Q: The target is a thiol:disulfide interchange protein from Thalassospira.

Target sequence: MKALLRYVKLGVIVAISGIYATPAFADTQFPQELSKMVVPSDGGSLPEGVTFVDENDQEIALNSLKGQVVLVNLWATWCVPCVKEMPELDRLAAEMDGKPFRLLALSQDRGGAAAVTEFFEKNGIENLDVVLDPRGATARKMGARGLPTSFVIDANGVVRGKLEGIALWDAPDVITYFNDLIDQAS

Starting minibinder: MSFFFSSSSSSLSRRERRRLERRARRTFERKKRRYRRRRRRRGDDGDDDDDYWDIFVETYEEMYHELSSDEKYLFFEIMNRLLDSYFDNQ

Predicted starting complex, target first:
Amino acid sequence: MKALLRYVKLGVIVAISGIYATPAFADTQFPQELSKMVVPSDGGSLPEGVTFVDENDQEIALNSLKGQVVLVNLWATWCVPCVKEMPELDRLAAEMDGKPFRLLALSQDRGGAAAVTEFFEKNGIENLDVVLDPRGATARKMGARGLPTSFVIDANGVVRGKLEGIALWDAPDVITYFNDLIDQAS
Amino acid sequence: MSFFFSSSSSSLSRRERRRLERRARRTFERKKRRYRRRRRRRGDDGDDDDDYWDIFVETYEEMYHELSSDEKYLFFEIMNRLLDSYFDNQ
């Protein structure tokens, strides 16, 4: 019981008695709203060299966001279902503000930041960053086959799931799911 | 997988739907041929999978602004099928 005596000296009493069942990573079940999410067959490794661009043309490595849960959403202003879900993504971003969470709505628009900024202004989108995917660098490396396509990436840079199509991103069960992923990283 | 959009495209006739599909397919194939020619001129016989996303985006952007609201919804469905078909054919 040396470990117990060490903790008593620090003014903390930790009762450790015969406990097993360190939970394996709980298989994070997707909420009902994300039931179409598919677990990657390759173990969810983030491909090397995945980058995106901010509104100032600064290239950012996707793996530099480790420590945060990341939702990557591939979209464009000309993608009708993408546009339909933008209000829900905007509200999710607002709900998660201040948490170790990053929503990357990566635009496929060849018009770049100007096209996205104009779209956000016209449509009252207030909580999403202007971020771009020039020539679909992220879309191609992540294996996207259409729009919208979304990826959930945990704080360790592991792709937990891929969703083709839209979702109600601000649904309570979705918000709970992202909060749970954040808590698993703590 | 059936992505459900509420009710939007019912005003197009079957003839109009087929015409839009043919136009989208022809535009997509024309751009695919252009990218193959560009690659040959650079001496690059490499990864034609790199071109597929550019072809998809360029086809979309070329046609999008000429389409009515009803056509834009159907066009999205057509383009997703063209892209899926591209992967099925290798």
């Amino acid at each position: 019981m040396k470990a117990l005596l060490r903790y008593v000296k620090l003014g903390v009493i930790v009762a450790i008695s015969g406990i097993y069942a360190t939970p394996a990573f709980a298989d994070t079940q997707f909420p009902q709203e994300l039931s179409k999410m598919v677990v990657p067959s390759d173990g969810g490794s983030l491909p090397e060299g995945v980058t995106f661009v901010d509104e100032n043309d600064q290239e950012i490595a996707l793996n530099s966001l480790k420590g945060q849960v990341v939702l990557v959403n591939l979209w464009a202003t000309w993608c009708v279902p993408c546009v339909k879900e933008m209000p829900e993504l905007d509200r999710l971003a607002a709900e998660m503000d201040g948490k170790p969470f990053r929503l990357l709505a990566l635009s496929q628009d060849r018009g770049g930041a100007a096209a996205v900024t104009e779209f956000f202004e016209k449509n009252g989108i207030e909580n999403l960053d202007v971020v771009l995917d020039p020539r679909g660098a992220t879309a191609r490396k992540m294996g996207a086959r259409g729009l919208p396509t979304s990826f959930v990436i945990d704080a360790n840079g592991v792709v937990r799931g891929k969703l083709e199509g839209i979702a109600l991103w601000d649904a309570p069960d979705v918000i709970t799911y992202f909060n749970d992923l954040i808590d698993q990283a703590s | 997988m059936s992505f459900f959009f509420s009710s939007s495209s019912s005003s197009l006739s079957r003839r109009e739907r087929r015409r839009l599909e043919r136009r989208a397919r022809r535009t997509f194939e024309r751009k695919k041929r252009r990218y193959r020619r560009r690659r040959r001129r650079r001496g690059d016989d490499g990864d034609d999978d790199d071109d597929y996303w550019d072809i998809f985006v360029e086809t979309y952007e070329e046609m999008y602004h000429e389409l009515s609201s009803d056509e834009k919804y159907l066009f999205f469905e057509i383009m997703n099928r063209l892209l899926d078909s591209y992967f099925d054919n290798q």

A: All structures and outcomes here come from computational predictions of the binding interface, not from measurements.

Q: Would the binder's Tyr60Asp/Glu61Met variant bind more weakly than the starting template, or more strongly?

A: Far more weakly, the predictions say. Both original residues rest against target Trp78, and Glu61 hydrogen-bonds to it and to the target's Arg110 backbone. Methionine cannot replace those bonds, but the variant has no reliable placement, so either mutation could be responsible.

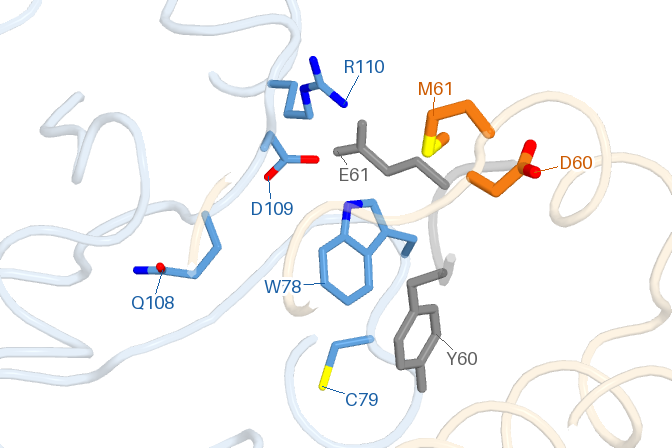
Tyr60Asp/Glu61Met overlaid on the template's pose near target Trp78 and Arg110, with old side chains gray, new ones orange and target residues blue. Each close-up shows one of several predicted models, with close polar atoms joined by dashes; the text follows the consensus of the predictions, so the two can differ.

Q: Is it true that Glu61Phe/Leu83Tyr would leave binding unaffected?

A: No, predicted binding drops sharply, and no dependable complex emerges. Phenylalanine also lacks Glu61's hydrogen-bonding groups, while tyrosine adds bulk where Leu83 touches target Arg145.

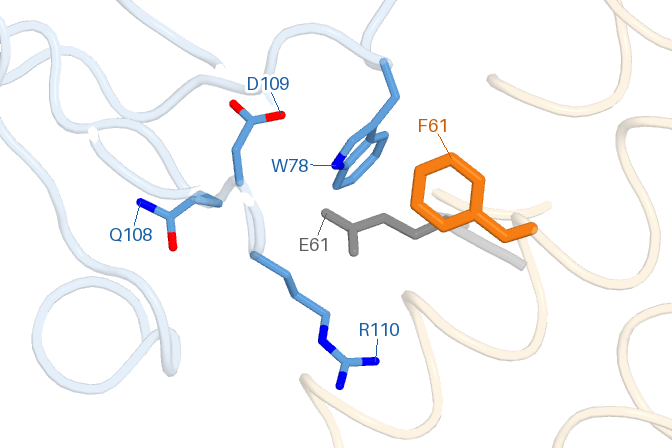
Glu61Phe beside target Trp78 and Arg110.

Q: Would Phe3Ile/Trp53Asn be expected to raise or lower binding?

A: Lower it greatly, leaving the binder's position uncertain. Phe3 touches target Ile166, while Trp53 hydrogen-bonds to target Gln108 in a pocket that includes Ala139, Arg140 and Leu147. Asparagine is probably too small to fill it.

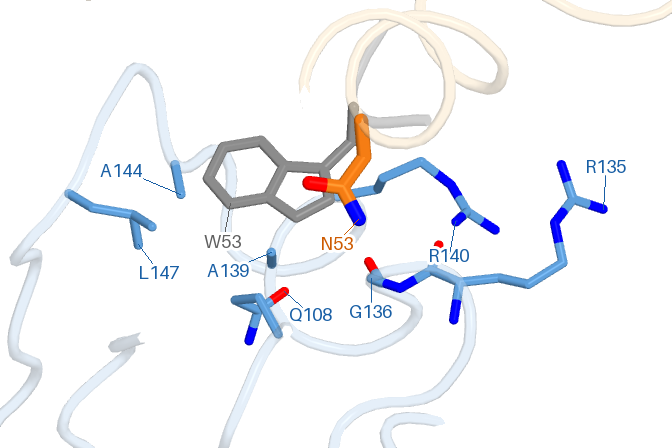
Trp53Asn overlaid on the template's pose among target Gln108, Ala139 and Leu147.

Q: Should Val57Trp/Phe87Tyr be avoided?

A: Yes, computed binding falls steeply. Val57 sits against target Trp78 and Arg110, and Phe87 against target Arg145. Tryptophan may overcrowd valine's space, though without a trustworthy structure that remains a guess.

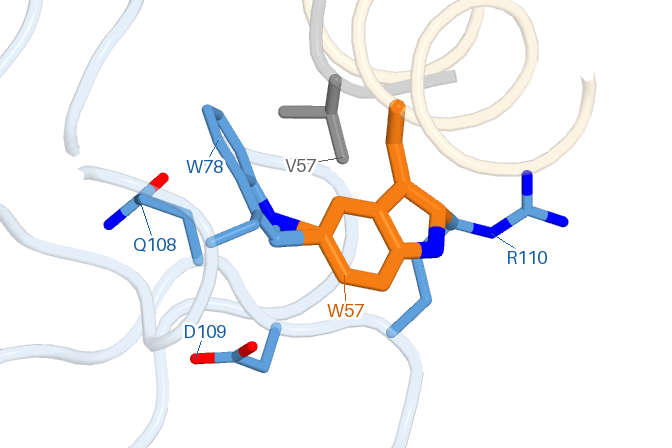
Val57Trp near target Trp78 and Arg110.

Q: Would Val57Pro/Tyr64Phe make binding weaker or stronger?

A: Weaker, as modelled. Both positions still touch target Trp78, but 57 loses target Arg110, and binder Trp53 loses its hydrogen bond to target Gln108. Proline may distort the binder's second helix, which carries these positions.

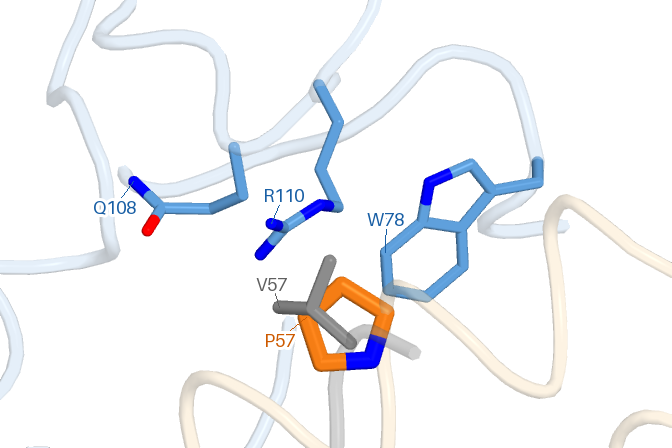
Val57Pro near target Trp78, Gln108 and Arg110.

Q: Would Phe3Trp/Glu61Asp leave binding unaffected?

A: No, binding is predicted to drop. Loop position 3 lets go of target Ile166, and position 61 of target Trp78 and Arg110. Aspartate keeps glutamate's charge but may be too short to reach its partners.

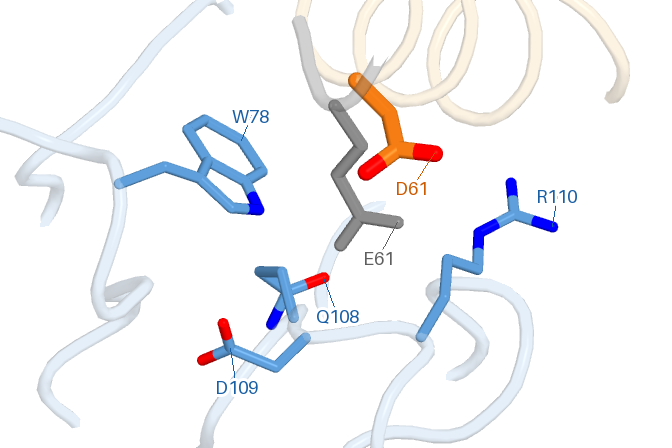
Glu61Asp with target Trp78 and Arg110.

Q: Relative to the template, would Tyr60Ala/Tyr64His raise or lower binding?

A: Raise it, by prediction, so this becomes the template. Both residues keep touching target Trp78, and His64 adds a hydrogen bond to its backbone. Binder Phe76 trades target Leu147 for Trp78, and binder Lys72 reaches target Val80. The smaller side chains may let the helices settle better.

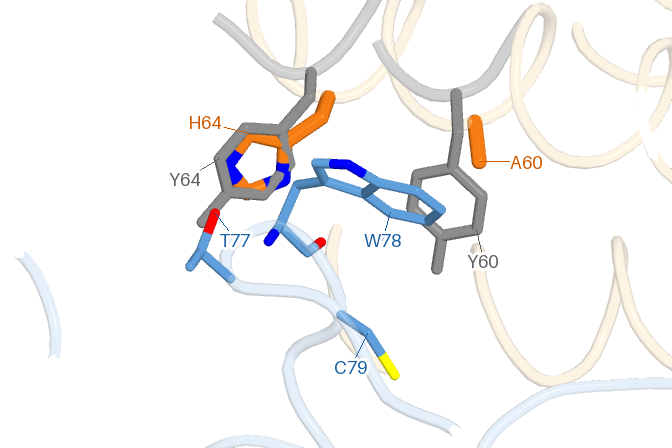
Tyr60Ala/Tyr64His beside target Thr77, Trp78 and Cys79.

Q: Should Phe56Asn/Asn80Trp be avoided?

A: Yes, predicted binding plunges. Position 56 loses its hold on target Gly146 and Leu147. Trp80 lies against both but gives up Asn80's hydrogen bond to the Leu147 backbone, so added bulk apparently does not compensate.

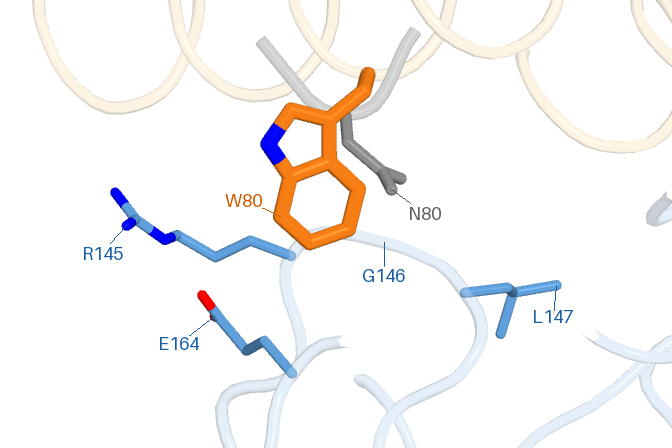
Asn80Trp beside target Gly146, Leu147 and Glu164.

Q: Would the Glu58Gln/Ala60Glu variant bind more weakly or more strongly?

A: More weakly, in the prediction. Position 58 still meets target Arg110, and 60 target Trp78, but binder His64 loses its hydrogen bond. An acid at 60 may be unwelcome, as the Tyr60Asp trial also suggests, though neither trial isolates it.

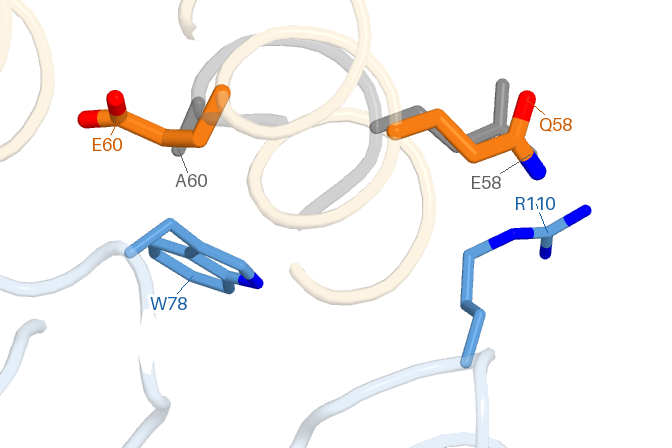
Glu58Gln/Ala60Glu near target Trp78 and Arg110.

Q: Is it true that Ser69Thr/Asp84Glu would leave binding unaffected?

A: Yes, computed binding is essentially unchanged, and the template stays. Position 69 makes no lasting contact either way. Glu84, in the third helix, loses aspartate's salt bridge to target Arg145 and sits near the like-charged target Glu164, at no evident net cost.

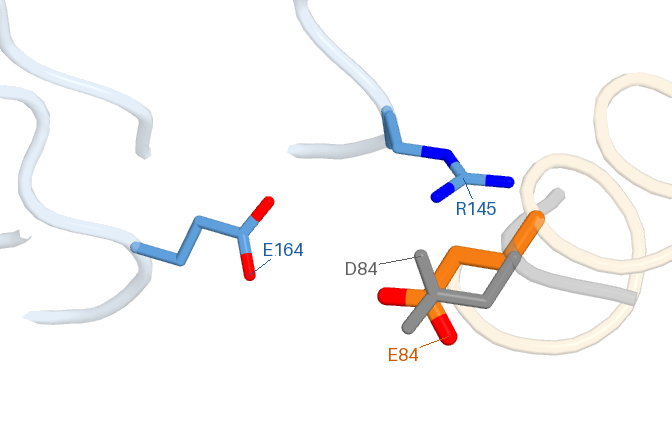
Asp84Glu near target Arg145 and Glu164.

Q: Would Trp53Ile/His64Ile be expected to raise or lower binding?

A: Lower it, by a lot. Ile53 retains only target Gly136 and Ala139 from tryptophan's pocket, and the hydrogen bonds from these positions to target Gln108 and Trp78 disappear. Being hydrophobic seems insufficient here.

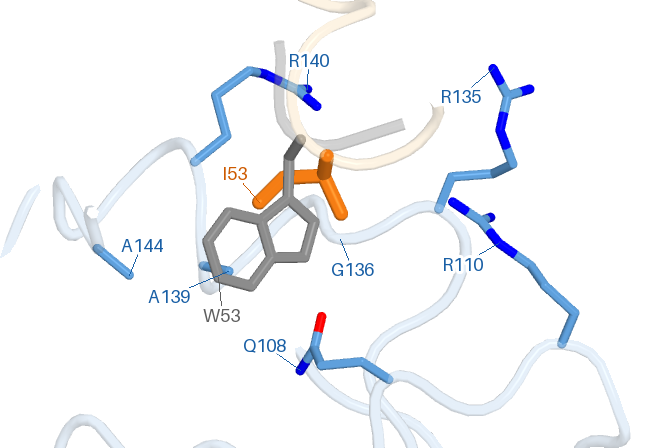
Trp53Ile among target Gln108, Gly136 and Ala139.

Q: Should Phe4Gln/Asp84Glu be avoided?

A: No, it boosts predicted binding and becomes the template. Glu84 swaps the salt bridge with target Arg145 for a backbone hydrogen bond, while loop position 4 has no steady contact before or after. Since Asp84Glu is neutral alongside Ser69Thr, Gln4 may matter, but the contacts don't explain how.

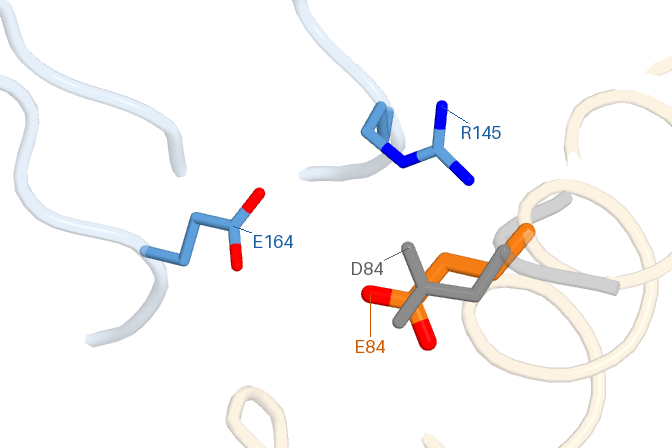
Asp84Glu with target Arg145 and Glu164.

Q: Would Glu58Lys/Asp88Pro make binding weaker or stronger?

A: Probably neither; the predictions are roughly equal, so the template stays. Lys58 replaces a salt bridge to target Arg110 with a like charge, and Pro88 only grazes target Arg145, aspartate's salt-bridge partner. Binder Glu84 and Gln90 now lean on Arg145, perhaps compensating.

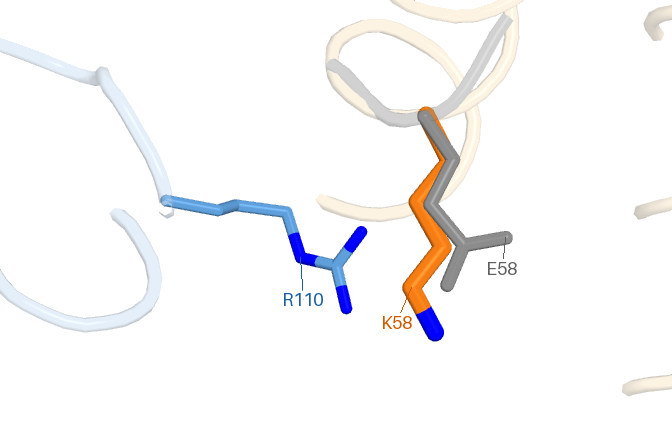
Glu58Lys beside target Arg110.

Q: Would Phe76Met/Phe87Leu leave binding unaffected?

A: No, modelled binding rises, and both mutations join the template. Met76 keeps target Trp78, Cys79 and Pro81 and adds Leu147, perhaps because a flexible chain follows this surface better than a ring. Leu87 still touches target Arg145, and binder Asp51 gains a salt bridge to target Arg135. Neither mutation can take sole credit.

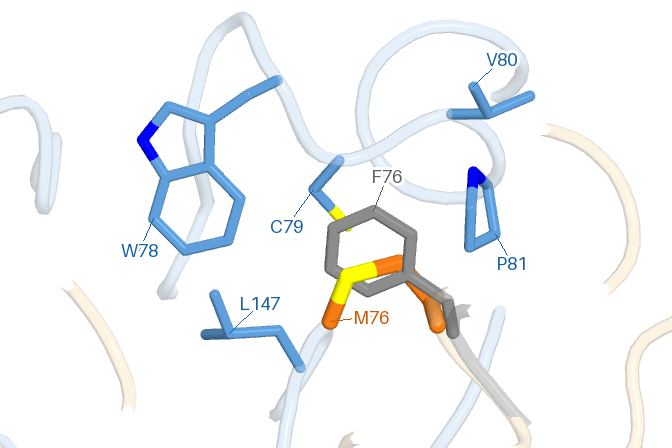
Phe76Met among target Trp78, Cys79, Pro81 and Leu147.

Q: Relative to the template, would Ala60Gln/Ser85Glu raise or lower binding?

A: Neither; predicted binding is about the same, so the template stays. Gln60 touches target Trp78 as alanine does, although binder Met76 loses that contact, and position 85 remains unengaged. Tolerance of glutamine suggests that any trouble with acids at 60 comes from charge rather than size.

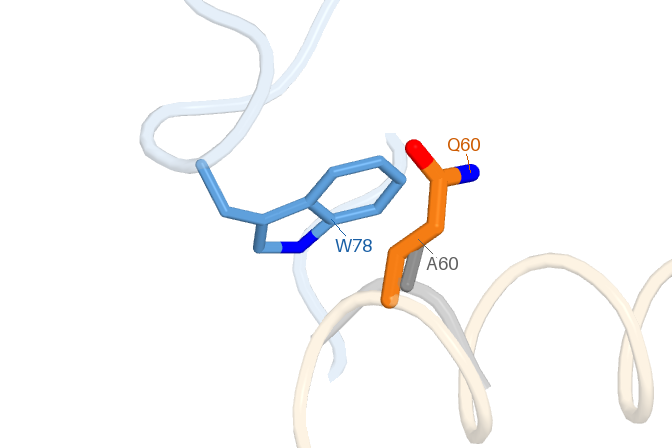
Ala60Gln beside target Trp78.

Q: Which design is best overall?

A: The one carrying Phe4Gln/Tyr60Ala/Tyr64His/Phe76Met/Asp84Glu/Phe87Leu. It is predicted to bind far better than the start, with a confidently modelled interface.

Final sequence: MSFQFSSSSSSLSRRERRRLERRARRTFERKKRRYRRRRRRRGDDGDDDDDYWDIFVETAEEMHHELSSDEKYLFMEIMNRLLESYLDNQ

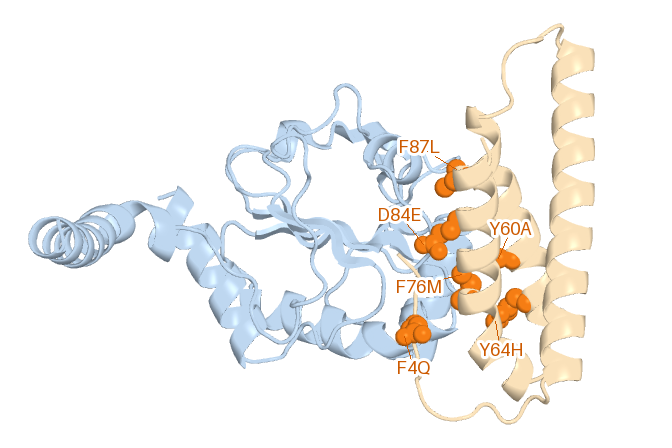
The final complex, with the target pale blue, the binder pale orange and side chains that differ from the start as orange spheres.

Q: What does this target want from a binder?

A: The predictions favor a large, hydrogen-bonding aromatic, Trp53, in the pocket by target Gln108. Around target Trp78, they favor a binder with compact Val57, uncharged alanine or glutamine at 60, and hydrogen bonds from Glu61 and His64. Target Leu147 suits the binder's hydrophobic Phe56 and Met76, with Asn80 bonding to its backbone. Binder Phe3 and Phe5 cover the patch around target Gly165, while binder Leu83 and Leu87 rest on target Arg145. The salt bridges from binder positions 58 and 88 appear dispensable.

Because the mutations come in pairs, these preferences are inferences. On that basis, the predictions argue against shrinking 53, replacing Glu61, putting proline or tryptophan at 57, placing an acid at 60, or combining a polar 56 with a bulky 80.